# Substitutions in a minibinder against a Hymenobacter SpoIIAA-like protein

The target, a SpoIIAA-like protein from Hymenobacter: MPTQLTNGFGKVYLTIDYDAANQWVYNDWIGYQTYTGIIAGADACLLPLREHACSCLLNDNRRVIGPWDHAVEWIVTNWANRAAEQGLTHFAHVASPDSLAAHSAEAMHLGIGGRLQMRMFGDMAQAQSWLRAARLGAVEKQVV

The starting minibinder, 66 residues long: MEEELEKLKRKVIARFGAPEEEAEKMMDYARKNYSEKLQRQFVEAFQIMLDEGLEGEFRKILKKMQ

A model of the two together, with the target as the first chain:
């Protein structure tokens, strides 16, 4: 069952769902994201990743309103290391290219570096294709 | 768009008690670093913070924009 996280006003700000057919965890972030809400959501999605031995995360910011730069340092210095140690390898991030949320994601992308593969997409279908290719590439490695 | 940024400045001073100089720097950051489209998103996000009383979130962002 999808996990729903609510803010102090009872509004759902994140849903987390394991997509068994595609073998990724899907995060759907909604509205303005507080520092505390980001920490709670980032930590919460580690559970289904671990439970399903899943290495792929689809992180959807298309409905995010405003910047979240204030959480980037914590994501980079704390969450990313724990996620990578747990087995996360591919992090597909979807946001409108011309949005404040995408600007925050660029800062996160730079800070993560090579600890896991993060890519930013303006198009959900392209993000999904990338994650599917990553799964197939793990099966087909060492082609000469 | 200048008028919307000026209105936002006055609102964060009045509602959240932001020092005028810090609020002005925040608006200057948006003018300098954001396209008009992004400035509208900035105003929208901060209006949400005002409507929901998210002073703690506002102060974190204000600090980063100095």
């Amino acid at each position: 069952m999808p996990t729903q996280l609510t803010n102090g006003f009872g509004k759902v700000y994140l849903t987390i769902d394991y997509d068994a057919a595609n073998q990724w965890v899907y995060n759907d972030w909604i509205g303005y994201q507080t520092y505390t809400g980001i920490i709670a959501g980032a930590d919460a999605c580690l559970l289904p990743l671990r439970e399903h031995a899943c290495s792929c995360l689809l992180n959807d910011n298309r409905r995010v309103i405003g910047p979240w730069d204030h959480a980037v340092e914590w994501i980079v210095t704390n969450w990313a290391n724990r996620a990578a140690e747990q087995g996360l390898t591919h992090f597909a991030h979807v946001a409108s290219p011309d949005s404040l949320a995408a600007h925050s994601a660029e800062a996160m992308h730079l800070g993560i570096g090579g600890r896991l593969q993060m890519r930013m997409f303006g198009d959900m279908a392209q993000a999904q294709s990338w994650l599917r290719a990553a799964r197939l590439g793990a099966v087909e490695k060492q082609v000469v | 768009m200048e008028e919307e940024l000026e209105k936002l400045k006055r609102k964060v001073i009045a509602r959240f008690g932001a020092p005028e100089e810090e609020a002005e720097k925040m608006m200057d950051y948006a003018r300098k670093n954001y396209s008009e489209k992004l400035q509208r998103q900035f105003v929208e996000a901060f209006q949400i913070m005002l409507d929901e009383g998210l002073e703690g979130e506002f102060r974190k962002i204000l600090k980063k924009m100095q």

The site on the target combines loop residues (Phe9, Tyr32 to Thr34, Ile65 to Pro67, Asp98 and Ser99) with helical ones (Tyr35, Asp69, His70, Leu100 and His103). The binder's third helix runs from target Asp98 and Leu100, past Ile65, to Tyr32 and Phe9. Its fourth helix lies against target Tyr35, Asp69 and His70.

All structures and binding effects here are model predictions, and experiments might show something different. Each round alters the incumbent, the best design so far, and is judged against it. Residues belong to the binder unless marked as the target's.

## Round 1: p.Leu54Arg and p.Lys64Arg

Predicted affinity with p.Leu54Arg and p.Lys64Arg is severely compromised. Leu54, in the loop between the third and fourth helices, rests on target Tyr32, while Lys64 lies against target Asp69 and His70. The variant has no reliable modelled placement. Trading a hydrophobic loop contact for a charge may be costly, but the two effects cannot be separated.

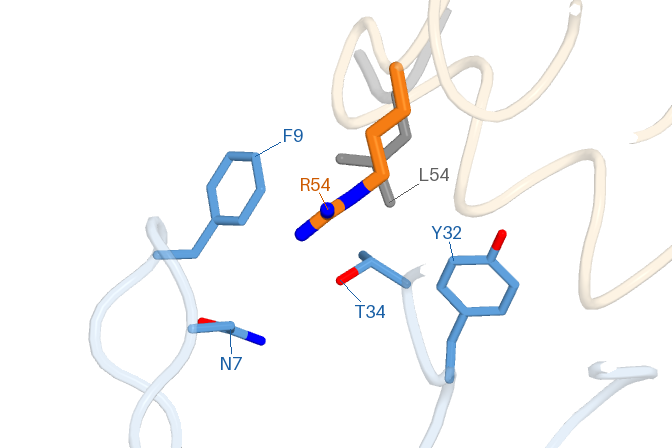
Close-up of p.Leu54Arg, with the old side chain in gray, the new one in orange and target residues, including Phe9, Tyr32 and Thr34, in blue. In every panel, a dashed line is a polar contact in that particular model; the discussion ignores those that don't recur across predictions.

## Round 2: p.Glu52Ile and p.Glu57Phe

If p.Glu52Ile and p.Glu57Phe were made, binding would be expected to suffer greatly. Glu52 touches target Phe9 and forms a salt bridge with target Lys11. Glu57 hydrogen-bonds to target Tyr32, His70 and the Tyr35 backbone. Neither replacement can supply those polar interactions, and the bound arrangement becomes uncertain. This pair alone does not show which loss matters.

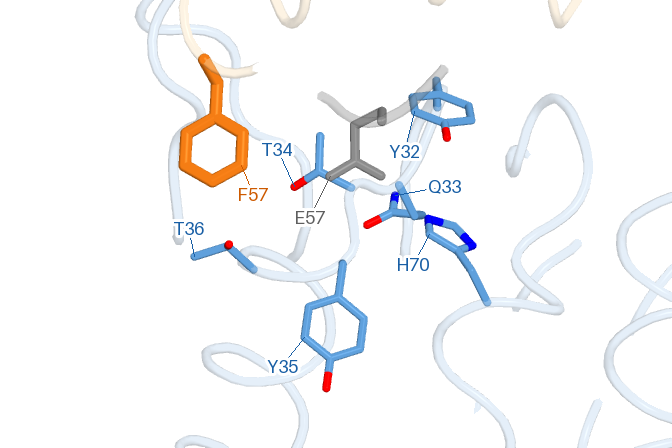
p.Glu57Phe overlaid on the incumbent's pose, among target Tyr32, Tyr35 and His70.

## Round 3: p.Gln41Ala

p.Gln41Ala gives a far worse predicted binder. From the third helix, Gln41 hydrogen-bonds to the backbone of target Asp98 and Leu100 and fits against target Ser99 and Leu100. Alanine has neither the reach nor the amide, and no dependable complex emerges. The glutamine probably anchors this end of the helix, since bonds to backbone demand a precise distance and orientation.

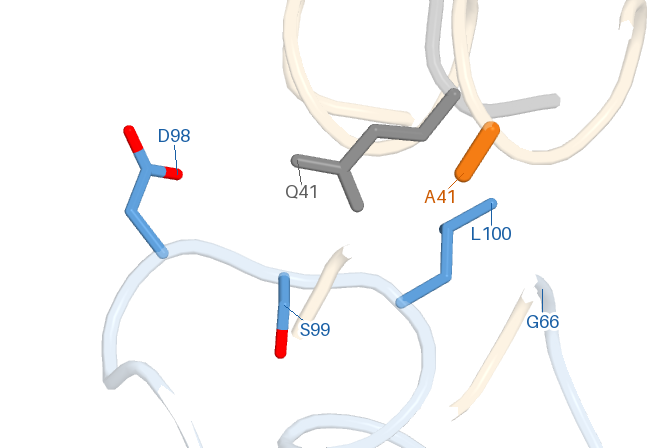
p.Gln41Ala overlaid on the incumbent's pose, beside target Asp98, Ser99 and Leu100.

## Round 4: p.Met49Ser

Against the incumbent, p.Met49Ser likely loses on predicted binding. Met49, on the third helix, lies against target Tyr32. The serine variant cannot be placed with confidence, but a short, polar side chain plausibly leaves that aromatic ring without useful hydrophobic cover.

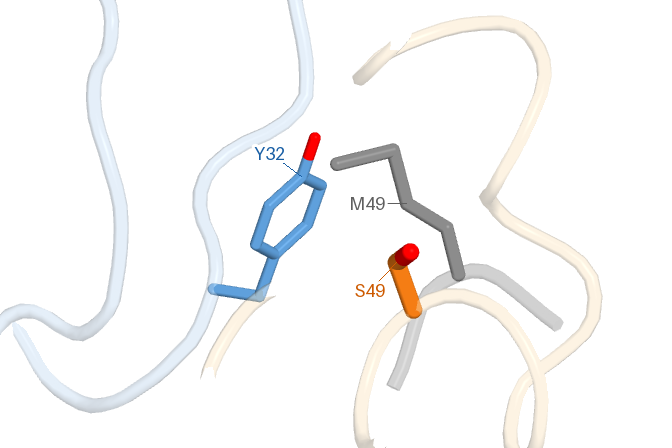
p.Met49Ser next to target Tyr32.

## Round 5: p.Glu57Leu

Modelled affinity with p.Glu57Leu is heavily compromised. Leucine offers similar bulk on the fourth helix, but its side chain cannot hydrogen-bond to target Tyr32, His70 or the Tyr35 backbone. The model finds no convincing fit. Because this substitution stands alone, it points to the glutamate's polar network as a major support of the interface.

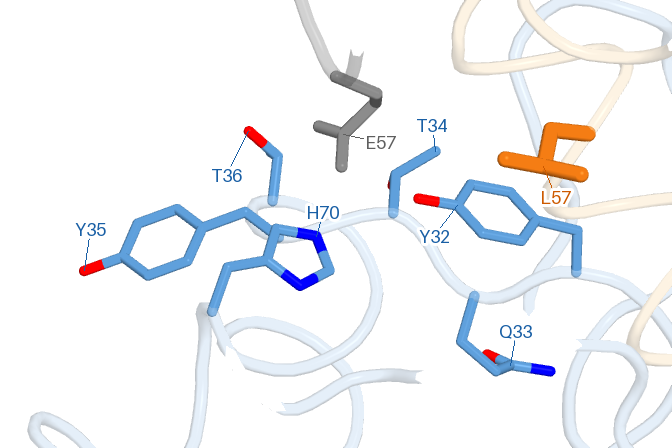
p.Glu57Leu superimposed on the incumbent's pose, with target Tyr32, Tyr35 and His70.

## Round 6: p.Lys64Glu

With p.Lys64Glu, computed binding would probably be much weaker. Lys64 sits on the fourth helix against target Asp69 and His70. Reversing its charge would put a carboxylate beside the aspartate, so repulsion is a reasonable inference, although the variant's geometry is too uncertain to confirm it.

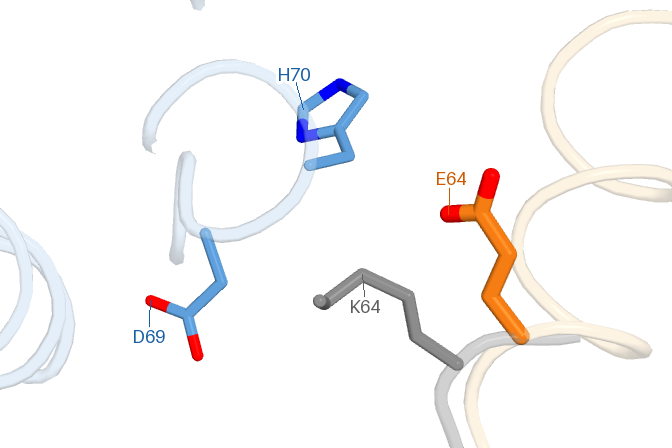
p.Lys64Glu overlaid on the incumbent's pose, facing target Asp69 and His70.

## Round 7: p.Tyr34Trp and p.Glu44Met

p.Tyr34Trp with p.Glu44Met makes a much worse binder in the model. Tyr34, in the loop before the third helix, contacts target Leu100, and Glu44 contacts target Ile65. Larger or greasier side chains might seem suited to these nonpolar partners, yet no trustworthy placement results. The contacts do not explain the loss or assign it to either substitution.

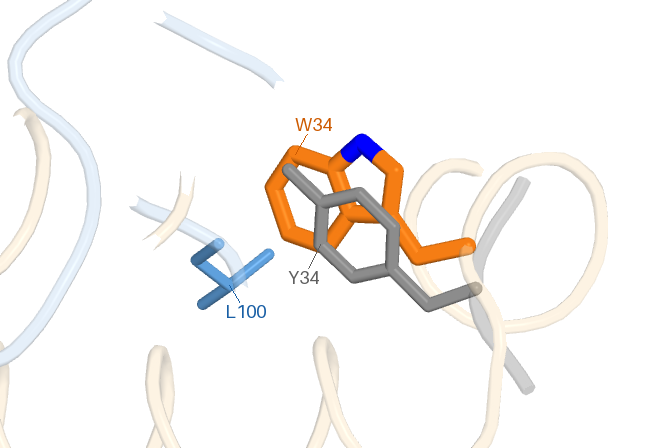
p.Tyr34Trp superimposed on the incumbent's pose, near target Leu100.

## Round 8: p.Lys60Leu

Against the incumbent, p.Lys60Leu likely wins on predicted binding, and by a wide margin. On the fourth helix, leucine meets the same target residues as lysine, Tyr35 and His70, while Ala45 gains a contact with target Tyr32. A nonpolar side chain probably suits this aromatic surface because it covers it without the cost of partly burying a charge. The substitution is carried forward.

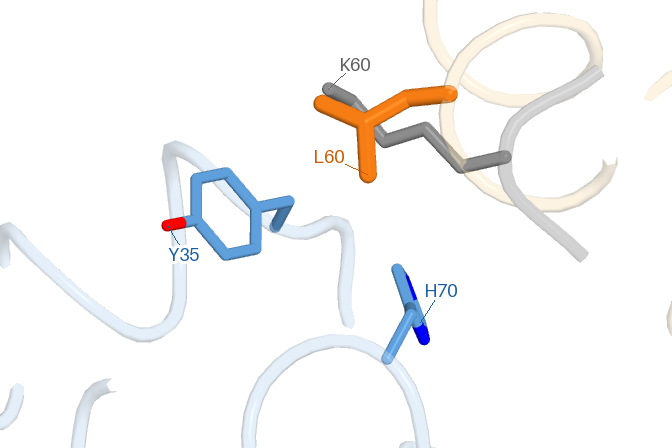
p.Lys60Leu against target Tyr35 and His70.

## Round 9: p.Lys64Phe

Predicted affinity with p.Lys64Phe is improved. In the incumbent, Lys64 touches target Tyr35 and His70; phenylalanine lies against target Asp69 and His70. Elsewhere, Tyr29 and Tyr34 gain hydrogen bonds to target Asp69, and the Asn33 backbone gains one to target His103. Leu54 loses its packing with target Tyr32, as does Leu60 with target His70. A broad, flat ring may fit the histidine better than a flexible lysine does. Phe64 joins Leu60 in the incumbent.

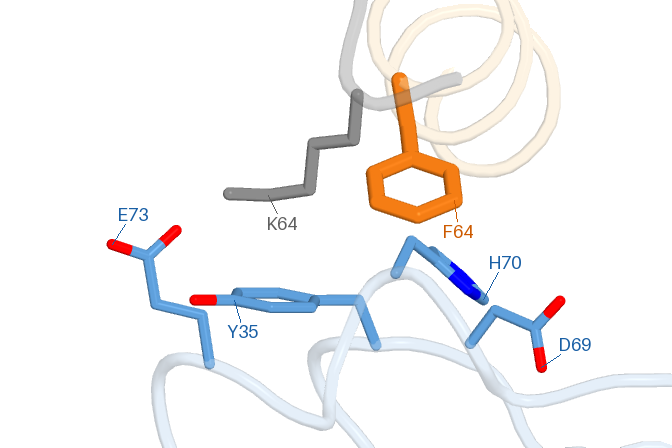
p.Lys64Phe with target Tyr35, Asp69, His70 and Glu73.

## Round 10: p.Glu52Lys

If p.Glu52Lys were made, binding would be expected to weaken. Glu52, at the end of the third helix, now only grazes target Phe9 and Lys11. Lysine makes fuller contact with the phenylalanine, but it also brings a positive charge near target Lys11, which may outweigh the added packing.

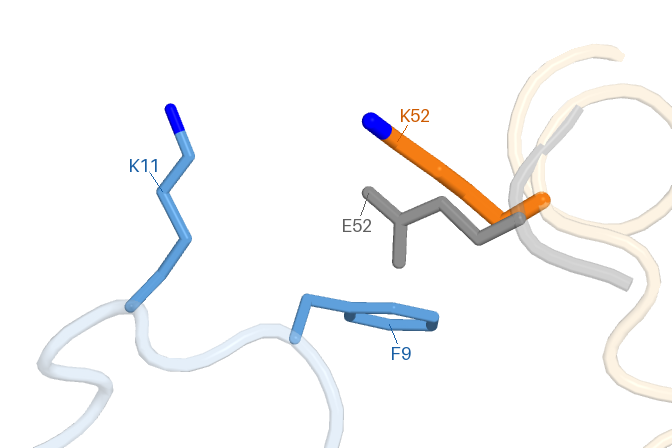
p.Glu52Lys near target Phe9 and Lys11.

## Round 11: p.Phe64Leu

p.Phe64Leu yields a worse predicted binder. Leucine still touches target Asp69 and His70, but the wider changes of round 9 reverse: the hydrogen bonds from Tyr29, Asn33 and Tyr34 disappear, while Leu54 and Leu60 regain their contacts. Hydrophobicity alone seems unable to match what the aromatic ring provides, and Phe64 stays.

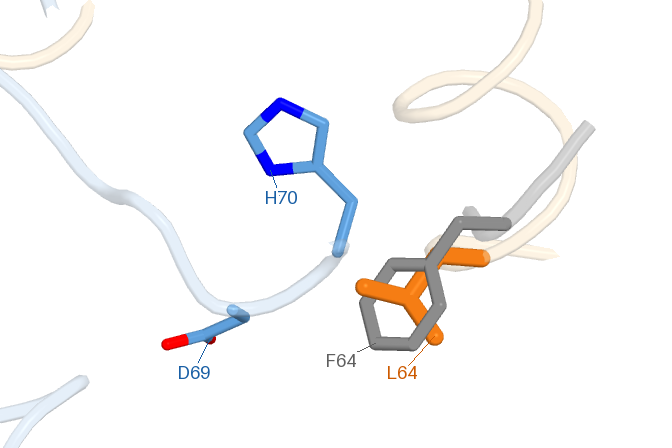
p.Phe64Leu beside target Asp69 and His70.

## Round 12: p.Leu54Phe

Against the incumbent, p.Leu54Phe likely ties on modelled binding. Leu54 only brushes target Phe9, Tyr32 and Thr34, whereas phenylalanine settles against them. The added contact brings no clear benefit, for reasons the structure does not reveal. The incumbent keeps its leucine.

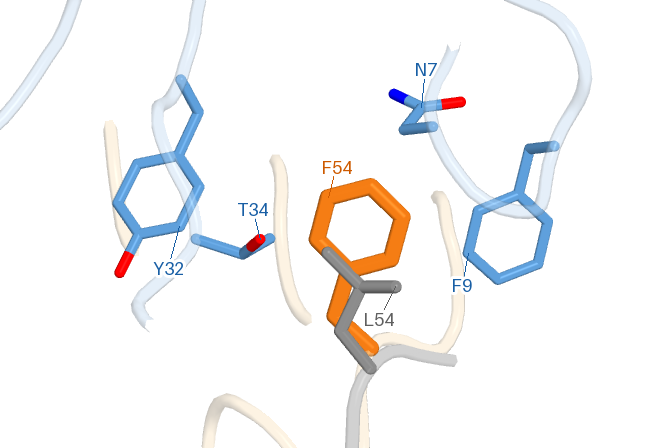
p.Leu54Phe among target Phe9, Tyr32 and Thr34.

## Round 13: p.Glu57Phe

Computed affinity with p.Glu57Phe is sharply compromised. An aromatic ring might look compatible with target Tyr32, Tyr35 and His70, but it cannot replace the glutamate's hydrogen bonds to them, and the binder has no well-defined position. As with leucine, lost polar bonding is the likely cause. Leu60 and Phe64 do not make up for it.

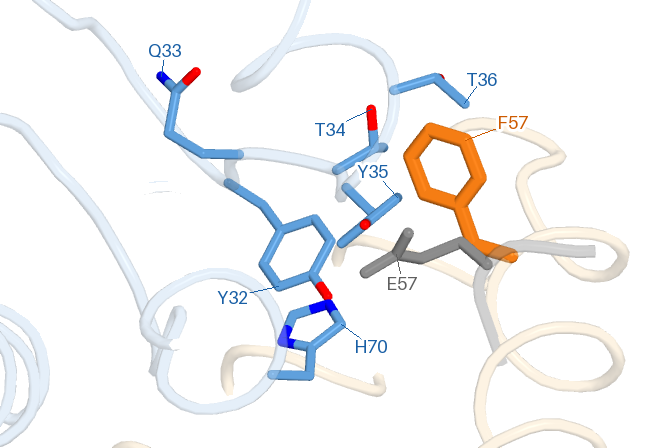
p.Glu57Phe laid onto the incumbent's pose, with target Tyr32, Tyr35 and His70.

## Round 14: p.Phe42Ala and p.Leu54Ala

With p.Phe42Ala and p.Leu54Ala, predicted binding would probably be compromised. Position 42, on the third helix, hardly reaches target Leu100 before or after, while Ala54 sits against target Phe9 and Tyr32.

The surroundings shift. Glu57 loses its hydrogen bond and packing with target Tyr32 and gains contact with target Tyr35, while Glu52 hydrogen-bonds to target Tyr32 instead. Ile48 leaves target Ile65, and Phe46 meets target Pro67. The disturbance of Glu57 may account for the loss, though it cannot be traced to either alanine alone.

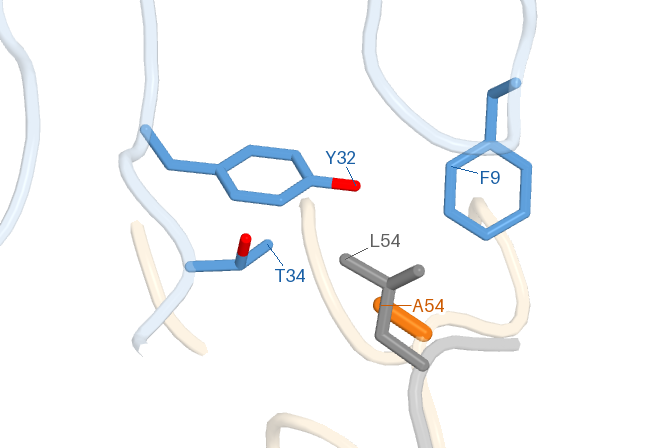
p.Leu54Ala near target Phe9, Tyr32 and Thr34.

## Round 15: p.Leu38Met

p.Leu38Met brings essentially no change in predicted binding. From the third helix, either side chain covers target Ser99, Leu100 and His103. Ser35 gains a hydrogen bond to target Asp98, and Lys37 gains one to the backbone of target Pro97, while those from Tyr29, Asn33 and Tyr34 are lost. The changes may cancel, or these bonds may contribute little, which cautions against crediting them for the effect of Phe64. Leu38 is retained.

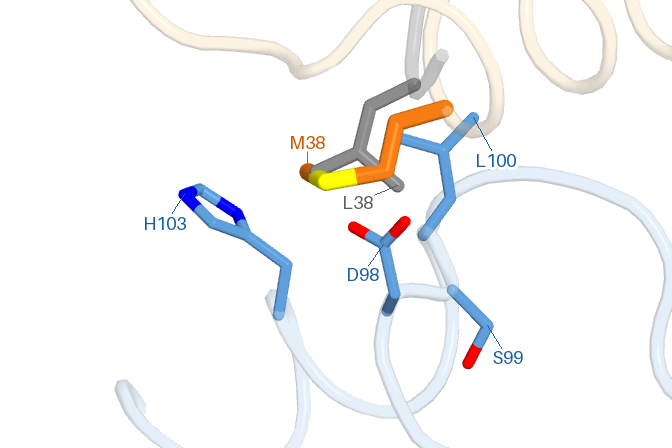
p.Leu38Met with target Asp98, Ser99, Leu100 and His103.

## Round 16: p.Met49Ile and p.Glu52Ile

Against the incumbent, p.Met49Ile with p.Glu52Ile likely wins on computed binding. Ile49 preserves the contact with target Tyr32, and Ile52 rests on target Phe9, which the glutamate scarcely reaches. Branched hydrophobic side chains plausibly suit this aromatic patch, although neither is tested alone. Both are carried forward. Together with round 13, this suggests that the loss in round 2 comes mainly from replacing Glu57.

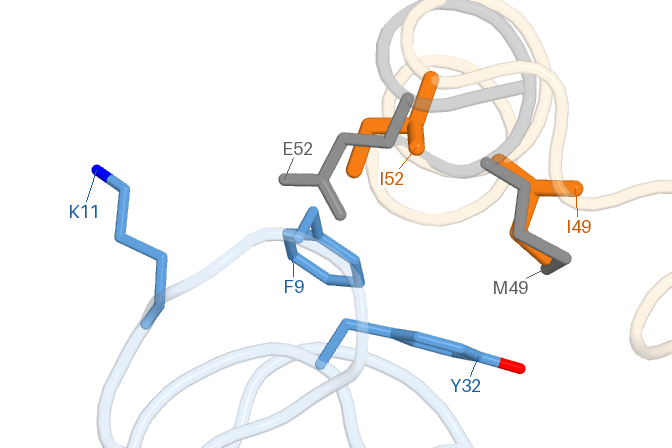
p.Glu52Ile and p.Met49Ile with target Phe9, Lys11 and Tyr32.

## Round 17: p.Gln41Leu and p.Phe64Leu

Predicted affinity with p.Gln41Leu and p.Phe64Leu is greatly compromised. The Leu41 side chain cannot hydrogen-bond to the backbone of target Asp98 and Leu100, and Leu64 removes the ring beside target His70. No reliable complex is obtained. The smaller penalty for p.Phe64Leu alone, on an earlier incumbent, suggests that losing the glutamine adds substantially to the damage.

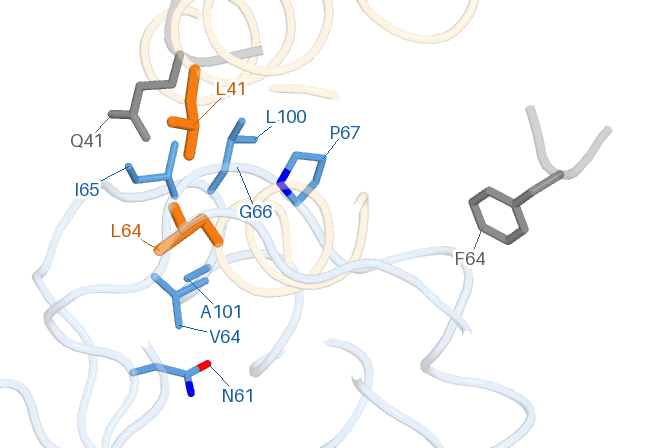
p.Gln41Leu and p.Phe64Leu overlaid on the incumbent's pose, with target Ile65, Gly66, Pro67 and Leu100.

## Round 18: p.Glu57Thr

If p.Glu57Thr were made, binding would be expected to fall steeply. Threonine can form hydrogen bonds, but it is short and uncharged, and probably cannot bridge target Tyr32, His70 and the Tyr35 backbone as glutamate does. The variant's placement is uncertain. Polarity alone appears insufficient here, and Glu57 stays.

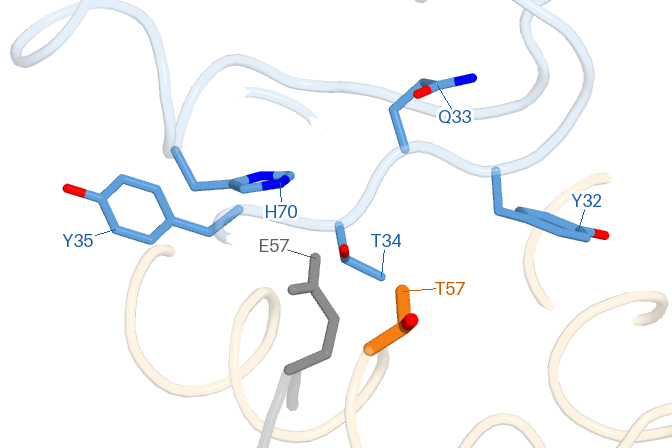
p.Glu57Thr among target Tyr32, Thr34, Tyr35 and His70.

## The design with p.Met49Ile, p.Glu52Ile, p.Lys60Leu and p.Lys64Phe

The best design overall is the incumbent from round 16. Its interface is modelled with confidence, and it is predicted to bind far better than the starting design.

Its sequence: MEEELEKLKRKVIARFGAPEEEAEKMMDYARKNYSEKLQRQFVEAFQIILDIGLEGEFRLILKFMQ

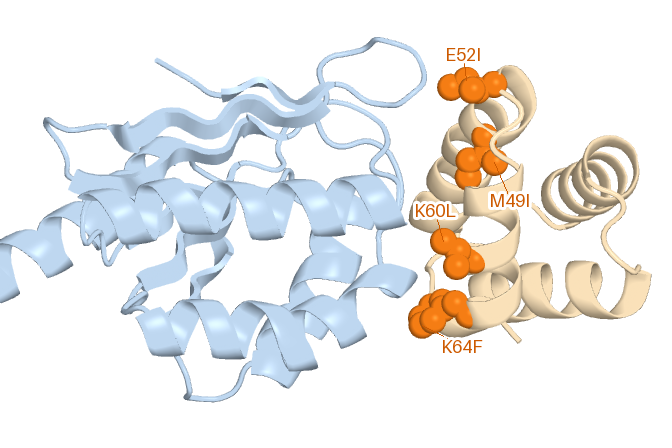
The whole complex, with the target in pale blue, the binder in pale orange and the side chains that differ from the start as orange spheres.

## What this target wants from a binder

The predictions favor an interface built around the polar anchors Gln41 and Glu57. Gln41 supplies an amide that reaches the backbone of target Asp98 and Leu100. Glu57 supplies a carboxylate that links target Tyr32, His70 and the Tyr35 backbone. Every variant that replaces either fares far worse in the model.

Around these anchors, the predictions favor nonpolar cover for the target's rings. Leucine at position 60, against target Tyr35, gives the largest predicted gain. At position 64, beside target Asp69 and His70, phenylalanine is preferred to lysine or leucine. Isoleucines at 49 and 52 are favored as a pair, facing target Tyr32 and Phe9. There is more latitude at position 38, which accepts leucine or methionine, and at 54, which accepts leucine or phenylalanine.

The predictions argue against placing like charges together, as with Glu64 near target Asp69 or Lys52 near target Lys11, and against shrinking position 49 to serine. Arginines at 54 and 64, alanines at 42 and 54, and Trp34 with Met44 are disfavored as pairs, with their individual effects unresolved. Extra contact alone does not reliably help, and the favored side chains are those whose reach, shape and charge match the target surface they face.